Mutating a nanobody against a PemK/MazF family toxin

The target is a PemK/MazF family toxin from a type II toxin-antitoxin system of Bacillaceae.

Target sequence: MIRMMDIMMFEKRDIVLVPFPFSDKDASKRRPAVILSHNEHYRRYGKYVCAAITSQANSKLRNRYEYKLMDTLSVGLIYADQWVLPNKIFTIEDRLIIKKLGAMSEYDFNQVISMFYEIFF

Starting nanobody, numbered sequentially rather than by an antibody scheme: EVKLVESGGGLVQPGGSLRLSCAASGSTFIFRLMGWYRQTPGKQRDLVADIISVGLASYGDSVKGRFTISRDNTKNTVYLQMNSLKPEDTAVYYCYGYLYGSGEYWGQGTQVTVSS

Predicted starting complex, target first:
């Protein structure tokens, strides 16, 4: 038996389009993000844990814990050079996710997760 | 079969108003994103406005302040109120929808013509 919730939820590794986060009231600004949390987390808590994807590699605020994605255009991103940064993690309710763009490759996703582990341990 | 059906296009004088409607049929699920694109011959489709199911809207720069998008989730329908129309707004207007799991859908388009 397939529940409606299982059909209508985004999944781990999905690349989704989200409103520009947090203090900006201009909904026309949108950013890609990858869902980090596993599907059971969403089923329990009703929120996704995500990391933002950025095209801004040369910021002086970046640290050595950045990961350049190997697969971008093939997975629905619009720039060939994009990164995940550890300080761009957030939670979001399902109802605010605009649409799915694609799914991050398993290789890139595993590297992103490893980057987060290095930050905490 | 999921279909998007536009209505409300036509001929109007500069400064006039039109209201477009687009009803989705054949889906038991609410479209996560609905909206409008427009196209003139020889050019790409341009975003006019879109709106997610919770009511958060986005507008193209050329229509901000003049057009208003809204939706009725109980009818799976999106509306575009177009005020202060200009000749530059002349185009075919396409309804757009995104349905989780199924992807993107397009209407057949409705002509809007603004001429004096």
């Amino acid at each position: 038996m397939i529940r409606m919730m299982d059909i209508m939820m985004f999944e781990k590794r999905d690349i989704v389009l989200v409103p520009f986060p947090f203090s900006d009231k201009d909904a026309s600004k949108r950013r890609p993000a990858v869902i980090l949390s596993h599907n059971e987390h969403y089923r329990r808590y009703g929120k996704y844990v995500c990391a933002a994807i950025t095209s801004q590699a040369n910021s002086k605020l970046r640290n050595r814990y950045e990961y350049k994605l190997m697969d971008t255009l093939s997975v629905g991103l619009i720039y060939a050079d994009q990164w995940v940064l550890p300080n761009k993690i957030f939670t979001i309710e399902d109802r605010l996710i605009i649409k799915k763009l694609g799914a991050m490759s398993e290789y890139d996703f595993n590297q992103v997760i490893s980057m987060f582990y290095e930050i905490f341990f | 079969e999921v279909k998007l059906v536009e209505s409300g296009g036509g001929l109007v004088q500069p400064g006039g108003s039109l209201r477009l409607s687009c009803a989705a049929s054949g889906s038991t699920f609410i479209f996560r994103l609905m909206g409008w694109y427009r196209q003139t011959p020889g050019k790409q489709r341009d975003l006019v406005a879109d709106i997610i199911s919770v009511g958060l809207a986005s507008y193209g720069d050329s229509v901000k302040g003049r057009f208003t998008i809204s939706r009725d989730n109980t009818k799976n329908t999106v509306y575009l109120q177009m005020n202060s129309l200009k000749p530059e707004d002349t185009a075919v207007y396409y309804c757009y929808g995104y349905l989780y799991g199924s992807g993107e859908y397009w209407g057949q388009g409705t002509q809007v013509t603004v001429s004096s």

Every structure and outcome here reflects a computed prediction of the interface, not a laboratory measurement.

In the starting design, our first template, Tyr98 of CDR3 rests against target Lys99 and hydrogen-bonds to the backbone of Lys100. How does Tyr98Phe stack up on predicted binding? It falls behind the template, and no reliable binding arrangement emerges. Phenylalanine lacks only the hydroxyl, which suggests that the hydrogen bond helps seat the nanobody.

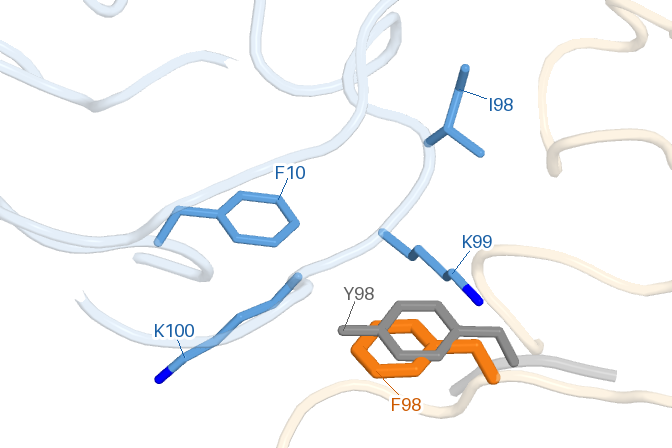
Tyr98Phe, with the old side chain in gray, the new one in orange and target Phe10, Ile98, Lys99 and Lys100 in blue. Throughout, dashed lines are the polar contacts of just the one model drawn; the discussion ignores those that don't recur across predictions.

Binder Ser58, in CDR2, lies against target Ser28. What does Ser58Tyr do to the modelled strength of the complex? It strengthens it, and this mutant becomes the template. The tyrosine leans on target Arg30 instead, although that alone does not show whether the gain comes from adding the ring or removing the serine.

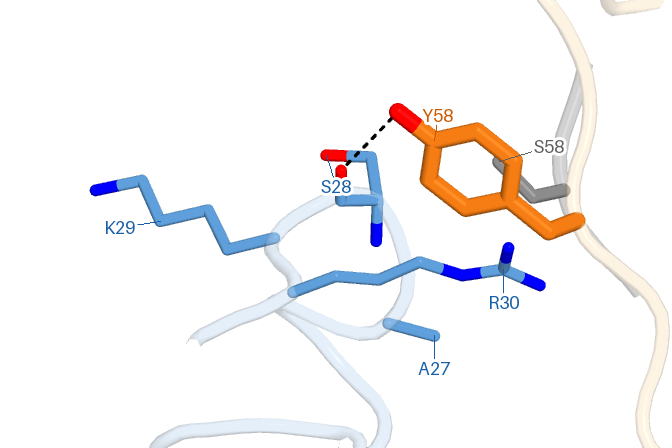
Ser58Tyr beside target Ala27, Ser28, Lys29 and Arg30.

Is Tyr58Arg, which replaces the binder's ring next to target Arg30, tolerated without loss of predicted affinity? No, a great deal is lost, and tyrosine stays. The mutant cannot be placed on the target with confidence, plausibly because its new positive charge is repelled by Arg30.

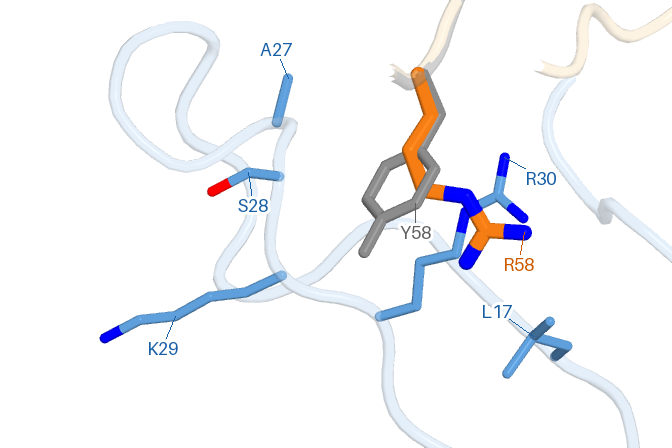
Tyr58Arg laid onto the template's pose, near target Ser28, Lys29 and Arg30.

What is the expected effect of Tyr98Gln, at the binder position that meets target Lys99 and the Lys100 backbone? It is expected to diminish binding sharply. No dependable pose is found. Glutamine can form hydrogen bonds, but its shorter, flexible side chain probably cannot reproduce the reach and flat surface of tyrosine.

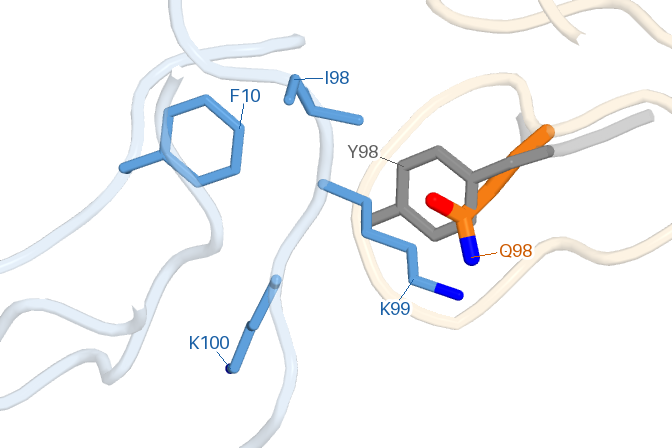
Tyr98Gln with target Phe10, Ile98, Lys99 and Lys100.

Binder Tyr100, in CDR3, contacts target Met8, Met9 and Phe10 and hydrogen-bonds to the Met9 backbone. Does Tyr100Gly improve predicted binding? Yes, and the mutation is carried forward. Glycine makes no lasting contact with the target, so the contacts do not explain the gain. Perhaps a small residue lets the loop fit more easily beside the target's N-terminal segment.

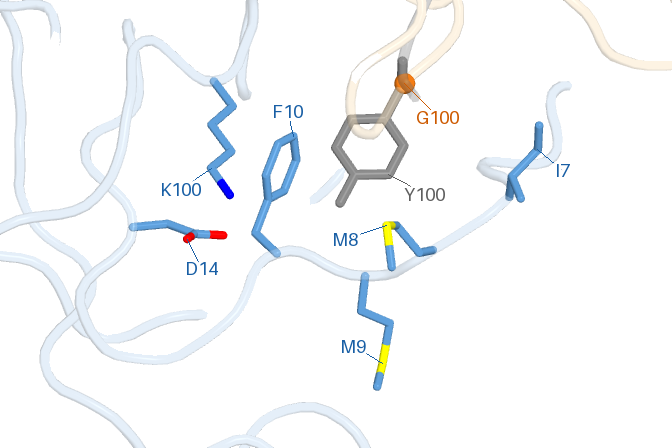
Tyr100Gly near target Met8, Met9 and Phe10.

Binder Arg32, in CDR1, lies against target Phe10 and Ile98, hydrogen-bonds to the backbones of Asp94 and Ile97, and forms a salt bridge with Asp94. How does Arg32Asn compare with the template on predicted binding? It comes out behind. Asparagine only grazes those residues, and a new contact between binder Phe29 and target Ile2 does not compensate. The site seems to need arginine's length and charge.

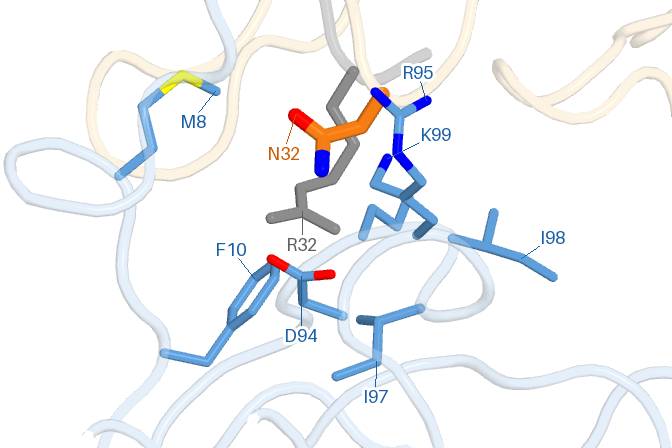
Arg32Asn among target Phe10, Asp94, Ile97 and Ile98.

Binder Ile30, also in CDR1, has no consistent partner on the target. What does Ile30Glu do to the computed strength of the complex? Nothing notable, so the template keeps isoleucine. Glutamate just brushes target Met4 and Met5, and probably sits far enough toward the rim for its charge to stay in water.

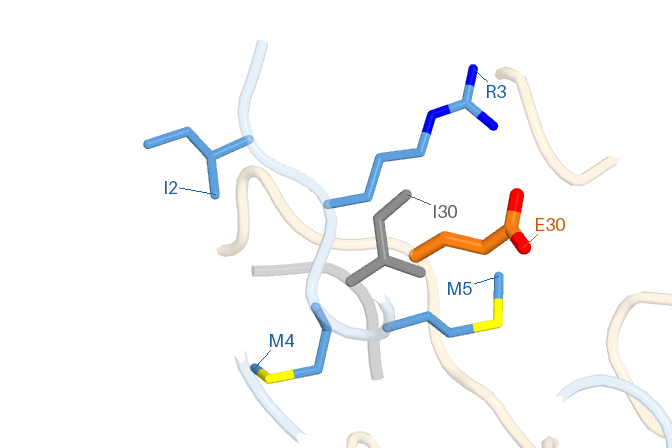
Ile30Glu beside target Ile2, Arg3, Met4 and Met5.

Binder Ile52, in CDR2, nestles against target Leu96 and Ile98. Is Ile52Tyr tolerated? No, predicted affinity drops steeply. The nanobody no longer has a well-defined position, likely because a long ring with a polar tip does not fit a hydrophobic spot suited to a compact side chain.

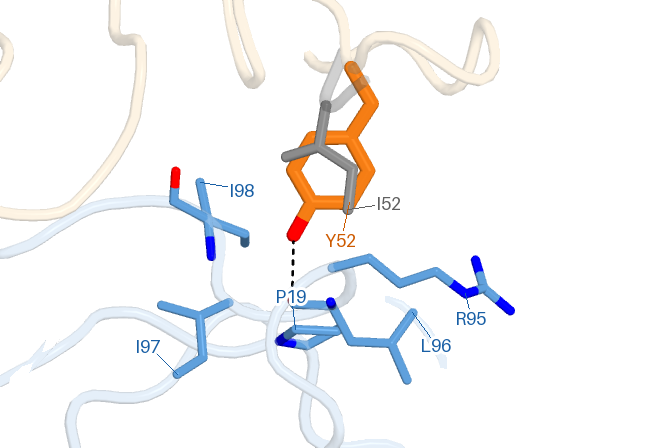
Ile52Tyr with target Pro19, Leu96 and Ile98.

Binder Gly103, in CDR3, makes no regular contact with the target. What effect is expected from Gly103Leu? It is expected to enhance binding, and it joins the template. The leucine reaches target Ile2, and binder Phe29 also gains a contact there. Together they may shelter this nonpolar residue from water in a small hydrophobic cluster.

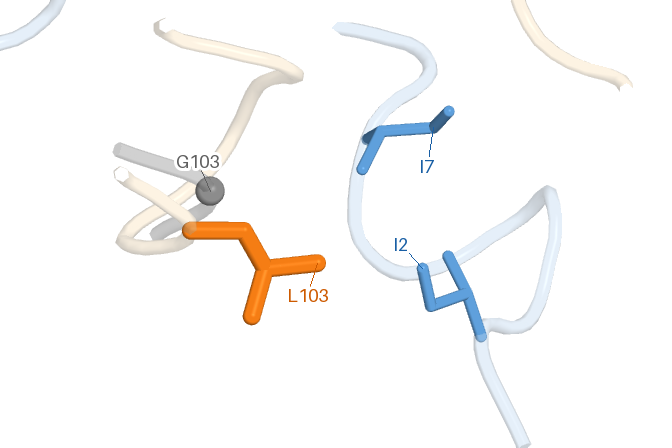
Gly103Leu near target Ile2 and Ile7.

Does Tyr98Trp, which enlarges the binder's ring beside target Lys99 and the Lys100 backbone, improve predicted binding? No, it makes it worse. Tryptophan touches target Phe10, Lys99 and Lys100 but lacks the backbone hydrogen bond. Binder Arg32 also loses its hydrogen bond to target Ile97 and its contact with Ile98, so the larger ring appears to disturb its surroundings.

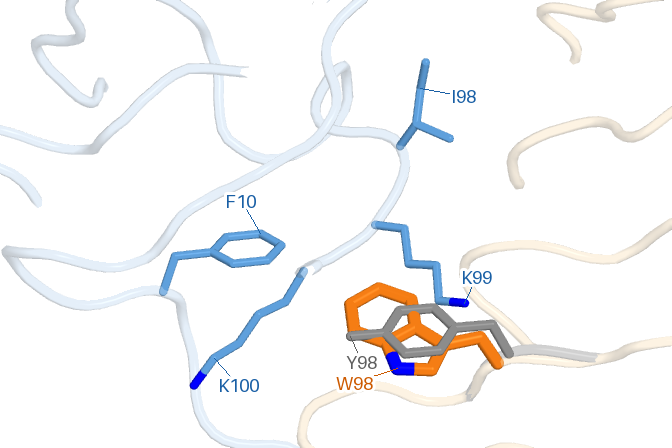
Tyr98Trp with target Phe10, Ile98, Lys99 and Lys100.

Binder Leu33, in CDR1, sits against target Ile98. How does Leu33Ile stack up against the template? It is far behind in predicted binding. Isoleucine still touches target Ile98, but binder Arg32 no longer does, and binder Tyr96 loses its hydrogen bond to target Lys99. Moving the side chain's branch closer to the backbone may be enough to upset a tight fit.

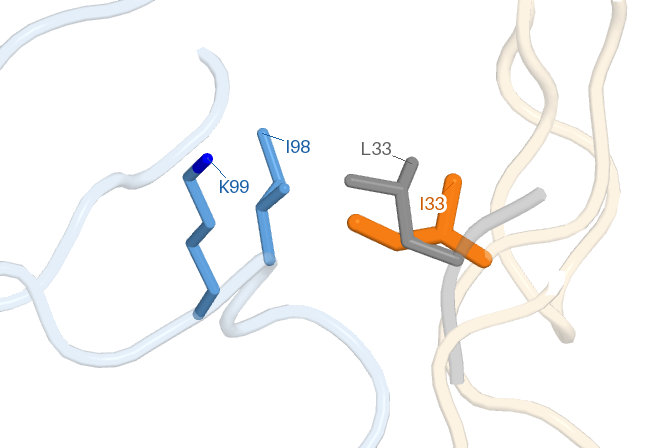
Leu33Ile beside target Ile98 and Lys99.

In the current template, binder Gly100 only skims target Asp6 and Ile7. What does Gly100Ser do to the modelled strength of the complex? Nothing notable, and glycine stays. Serine picks up a contact with target Met8, while binder Phe29 lets go of target Ile2 and Ile7. These changes may cancel, leaving either small residue acceptable.

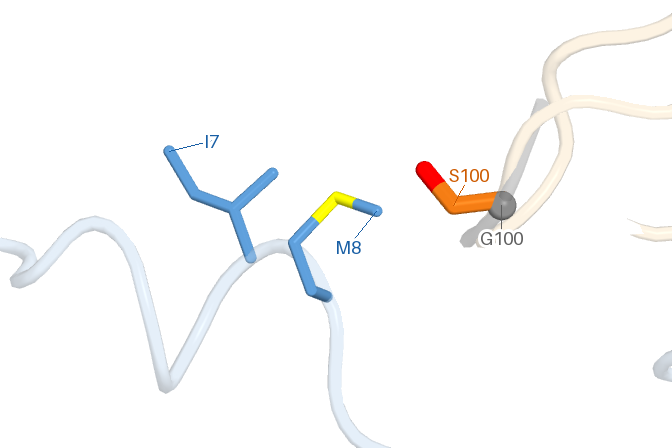
Gly100Ser near target Ile7 and Met8.

Is Tyr58Ala, which removes the binder's ring from target Arg30, tolerated? Yes, with predicted affinity about unchanged, though the template keeps tyrosine. Alanine hardly reaches Arg30, so the ring's contact looks dispensable in this template. The earlier gain may have owed something to losing serine, but the contacts do not settle this.

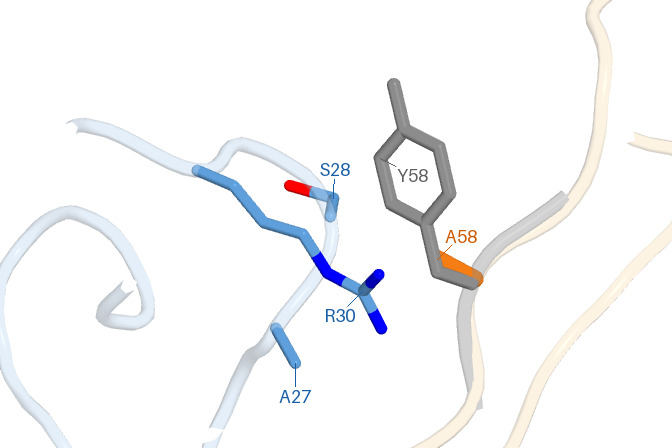
Tyr58Ala beside target Ala27, Ser28 and Arg30.

What should be expected of Tyr98Lys, which replaces the binder's ring on target Lys99 and its hydroxyl at the Lys100 backbone? Binding is expected to diminish greatly. No convincing complex forms in the prediction. Besides giving up the ring, the mutation would put a positive charge beside two target lysines, where repulsion is likely.

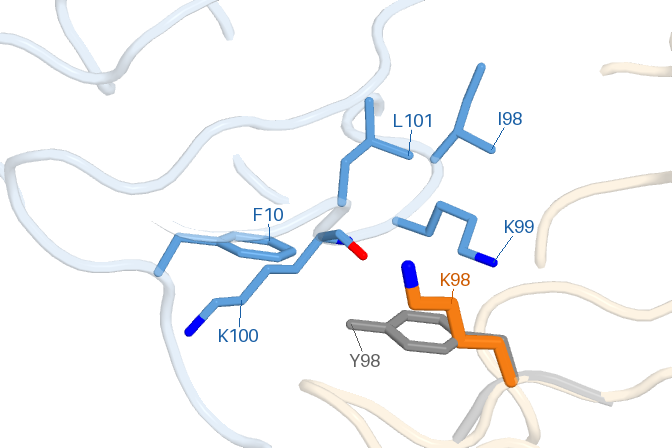
Tyr98Lys laid onto the template's pose, near target Phe10, Lys99 and Lys100.

Binder Asp50, in CDR2, forms a salt bridge with target Arg30. Does Asp50Gln improve predicted binding? No, it makes it far worse. The nanobody's placement becomes uncertain. Glutamine is polar but neutral and longer, which suggests that a well-positioned negative charge is an anchor here.

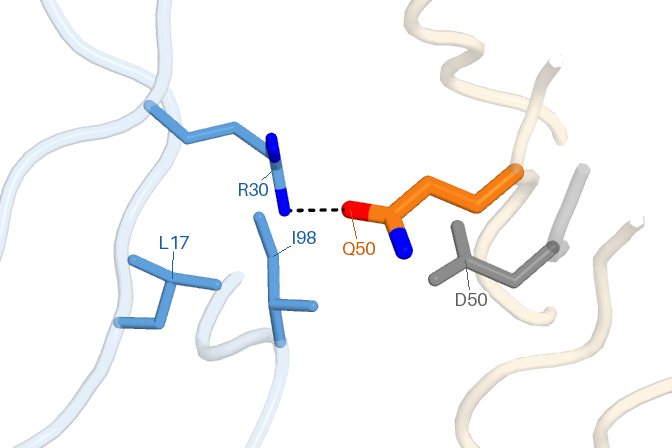
Asp50Gln with target Leu17, Arg30 and Ile98.

How does Arg32Leu, replacing the binder arginine that engages target Phe10, Asp94, Ile97 and Ile98, compare with the template? It trails in predicted binding. The pose shifts and leucine settles on target Met5. Binder Ile30 and Asn76 now touch target Met1, and Ile30 forms a backbone-to-backbone hydrogen bond with target Ile2. These contacts apparently cannot replace arginine's salt bridge and hydrogen bonds.

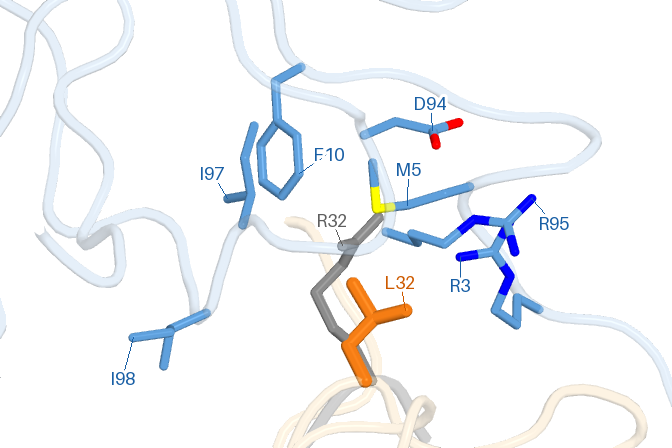
Arg32Leu with target Met5, Phe10, Asp94, Ile97 and Ile98.

What does Tyr98Asn, a short amide in place of the binder tyrosine at target Lys99 and Lys100, do to the complex? It is predicted to weaken it severely. Asparagine scarcely reaches Lys99, which also loses its hydrogen bond with binder Tyr96 and its salt bridge with binder Glu104. The ring of Tyr98 may hold that lysine in position for both partners.

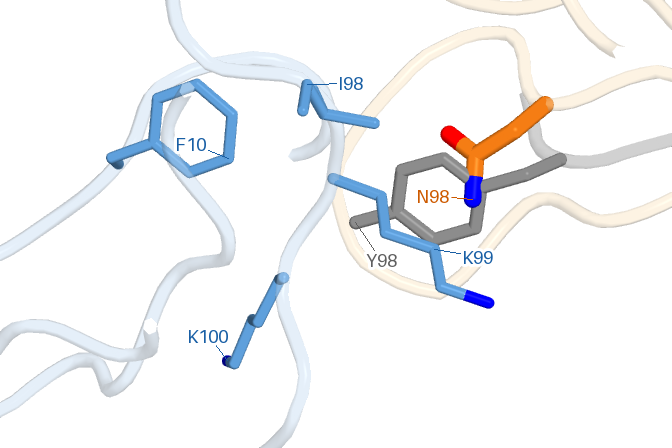
Tyr98Asn with target Phe10, Ile98, Lys99 and Lys100.

Is Tyr98Arg tolerated at that same binder position, beside target Lys99 and the Lys100 backbone? No, the loss of predicted affinity is large, and tyrosine stays. No trustworthy pose emerges. Repulsion may contribute, but the neutral amides also fare very poorly while phenylalanine and tryptophan cost less, pointing to the missing aromatic ring as a shared cause.

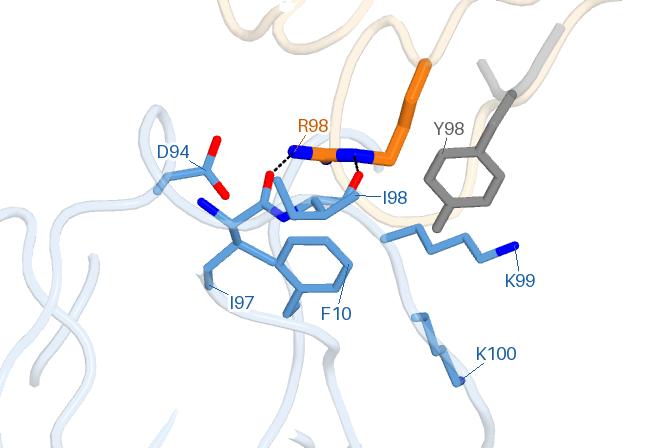
Tyr98Arg near target Phe10, Ile98, Lys99 and Lys100.

The best design overall carries Ser58Tyr/Tyr100Gly/Gly103Leu. It is predicted to bind far better than the starting nanobody, with moderate confidence in the modelled interface.

Final sequence: EVKLVESGGGLVQPGGSLRLSCAASGSTFIFRLMGWYRQTPGKQRDLVADIISVGLAYYGDSVKGRFTISRDNTKNTVYLQMNSLKPEDTAVYYCYGYLGGSLEYWGQGTQVTVSS

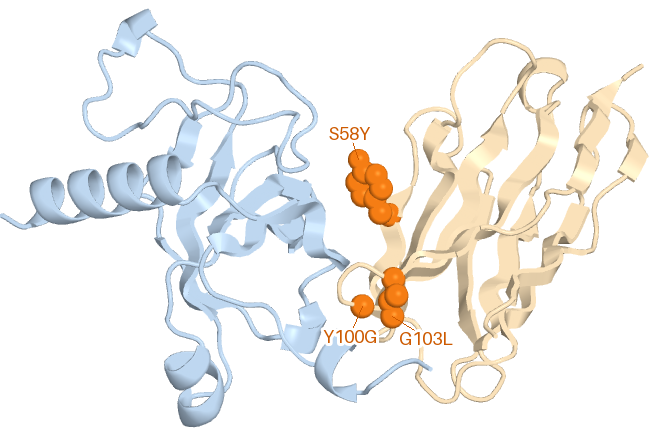
The whole final complex, with the target in pale blue, the binder in pale orange and the side chains that differ from the start as orange spheres.

What does this target want from a binder? The predictions favor a close fit along the target's stretch from Asp94 to Lys100. Binder position 98 needs tyrosine, whose ring and hydroxyl no tested substitute matches, and position 32 does best with arginine's reach and charge. Binder Leu33 and Ile52 supply aliphatic side chains of suitable shape around target Ile98, while binder Asp50 offers a negative charge to target Arg30. Binder Tyr96 and Glu104 engage target Lys99, although neither is tested by mutation.

Around that core, the predictions favor a small residue at binder position 100 and a hydrophobic leucine at 103, which joins binder Phe29 and Leu99 around target Ile2. Binder position 58 accepts tyrosine or alanine, and position 30 isoleucine or glutamate. The changes they disfavor in the binder are positive charge at 58 or 98, a bulky ring at 52, altered branching at 33, and loss of the charge at 32 or 50.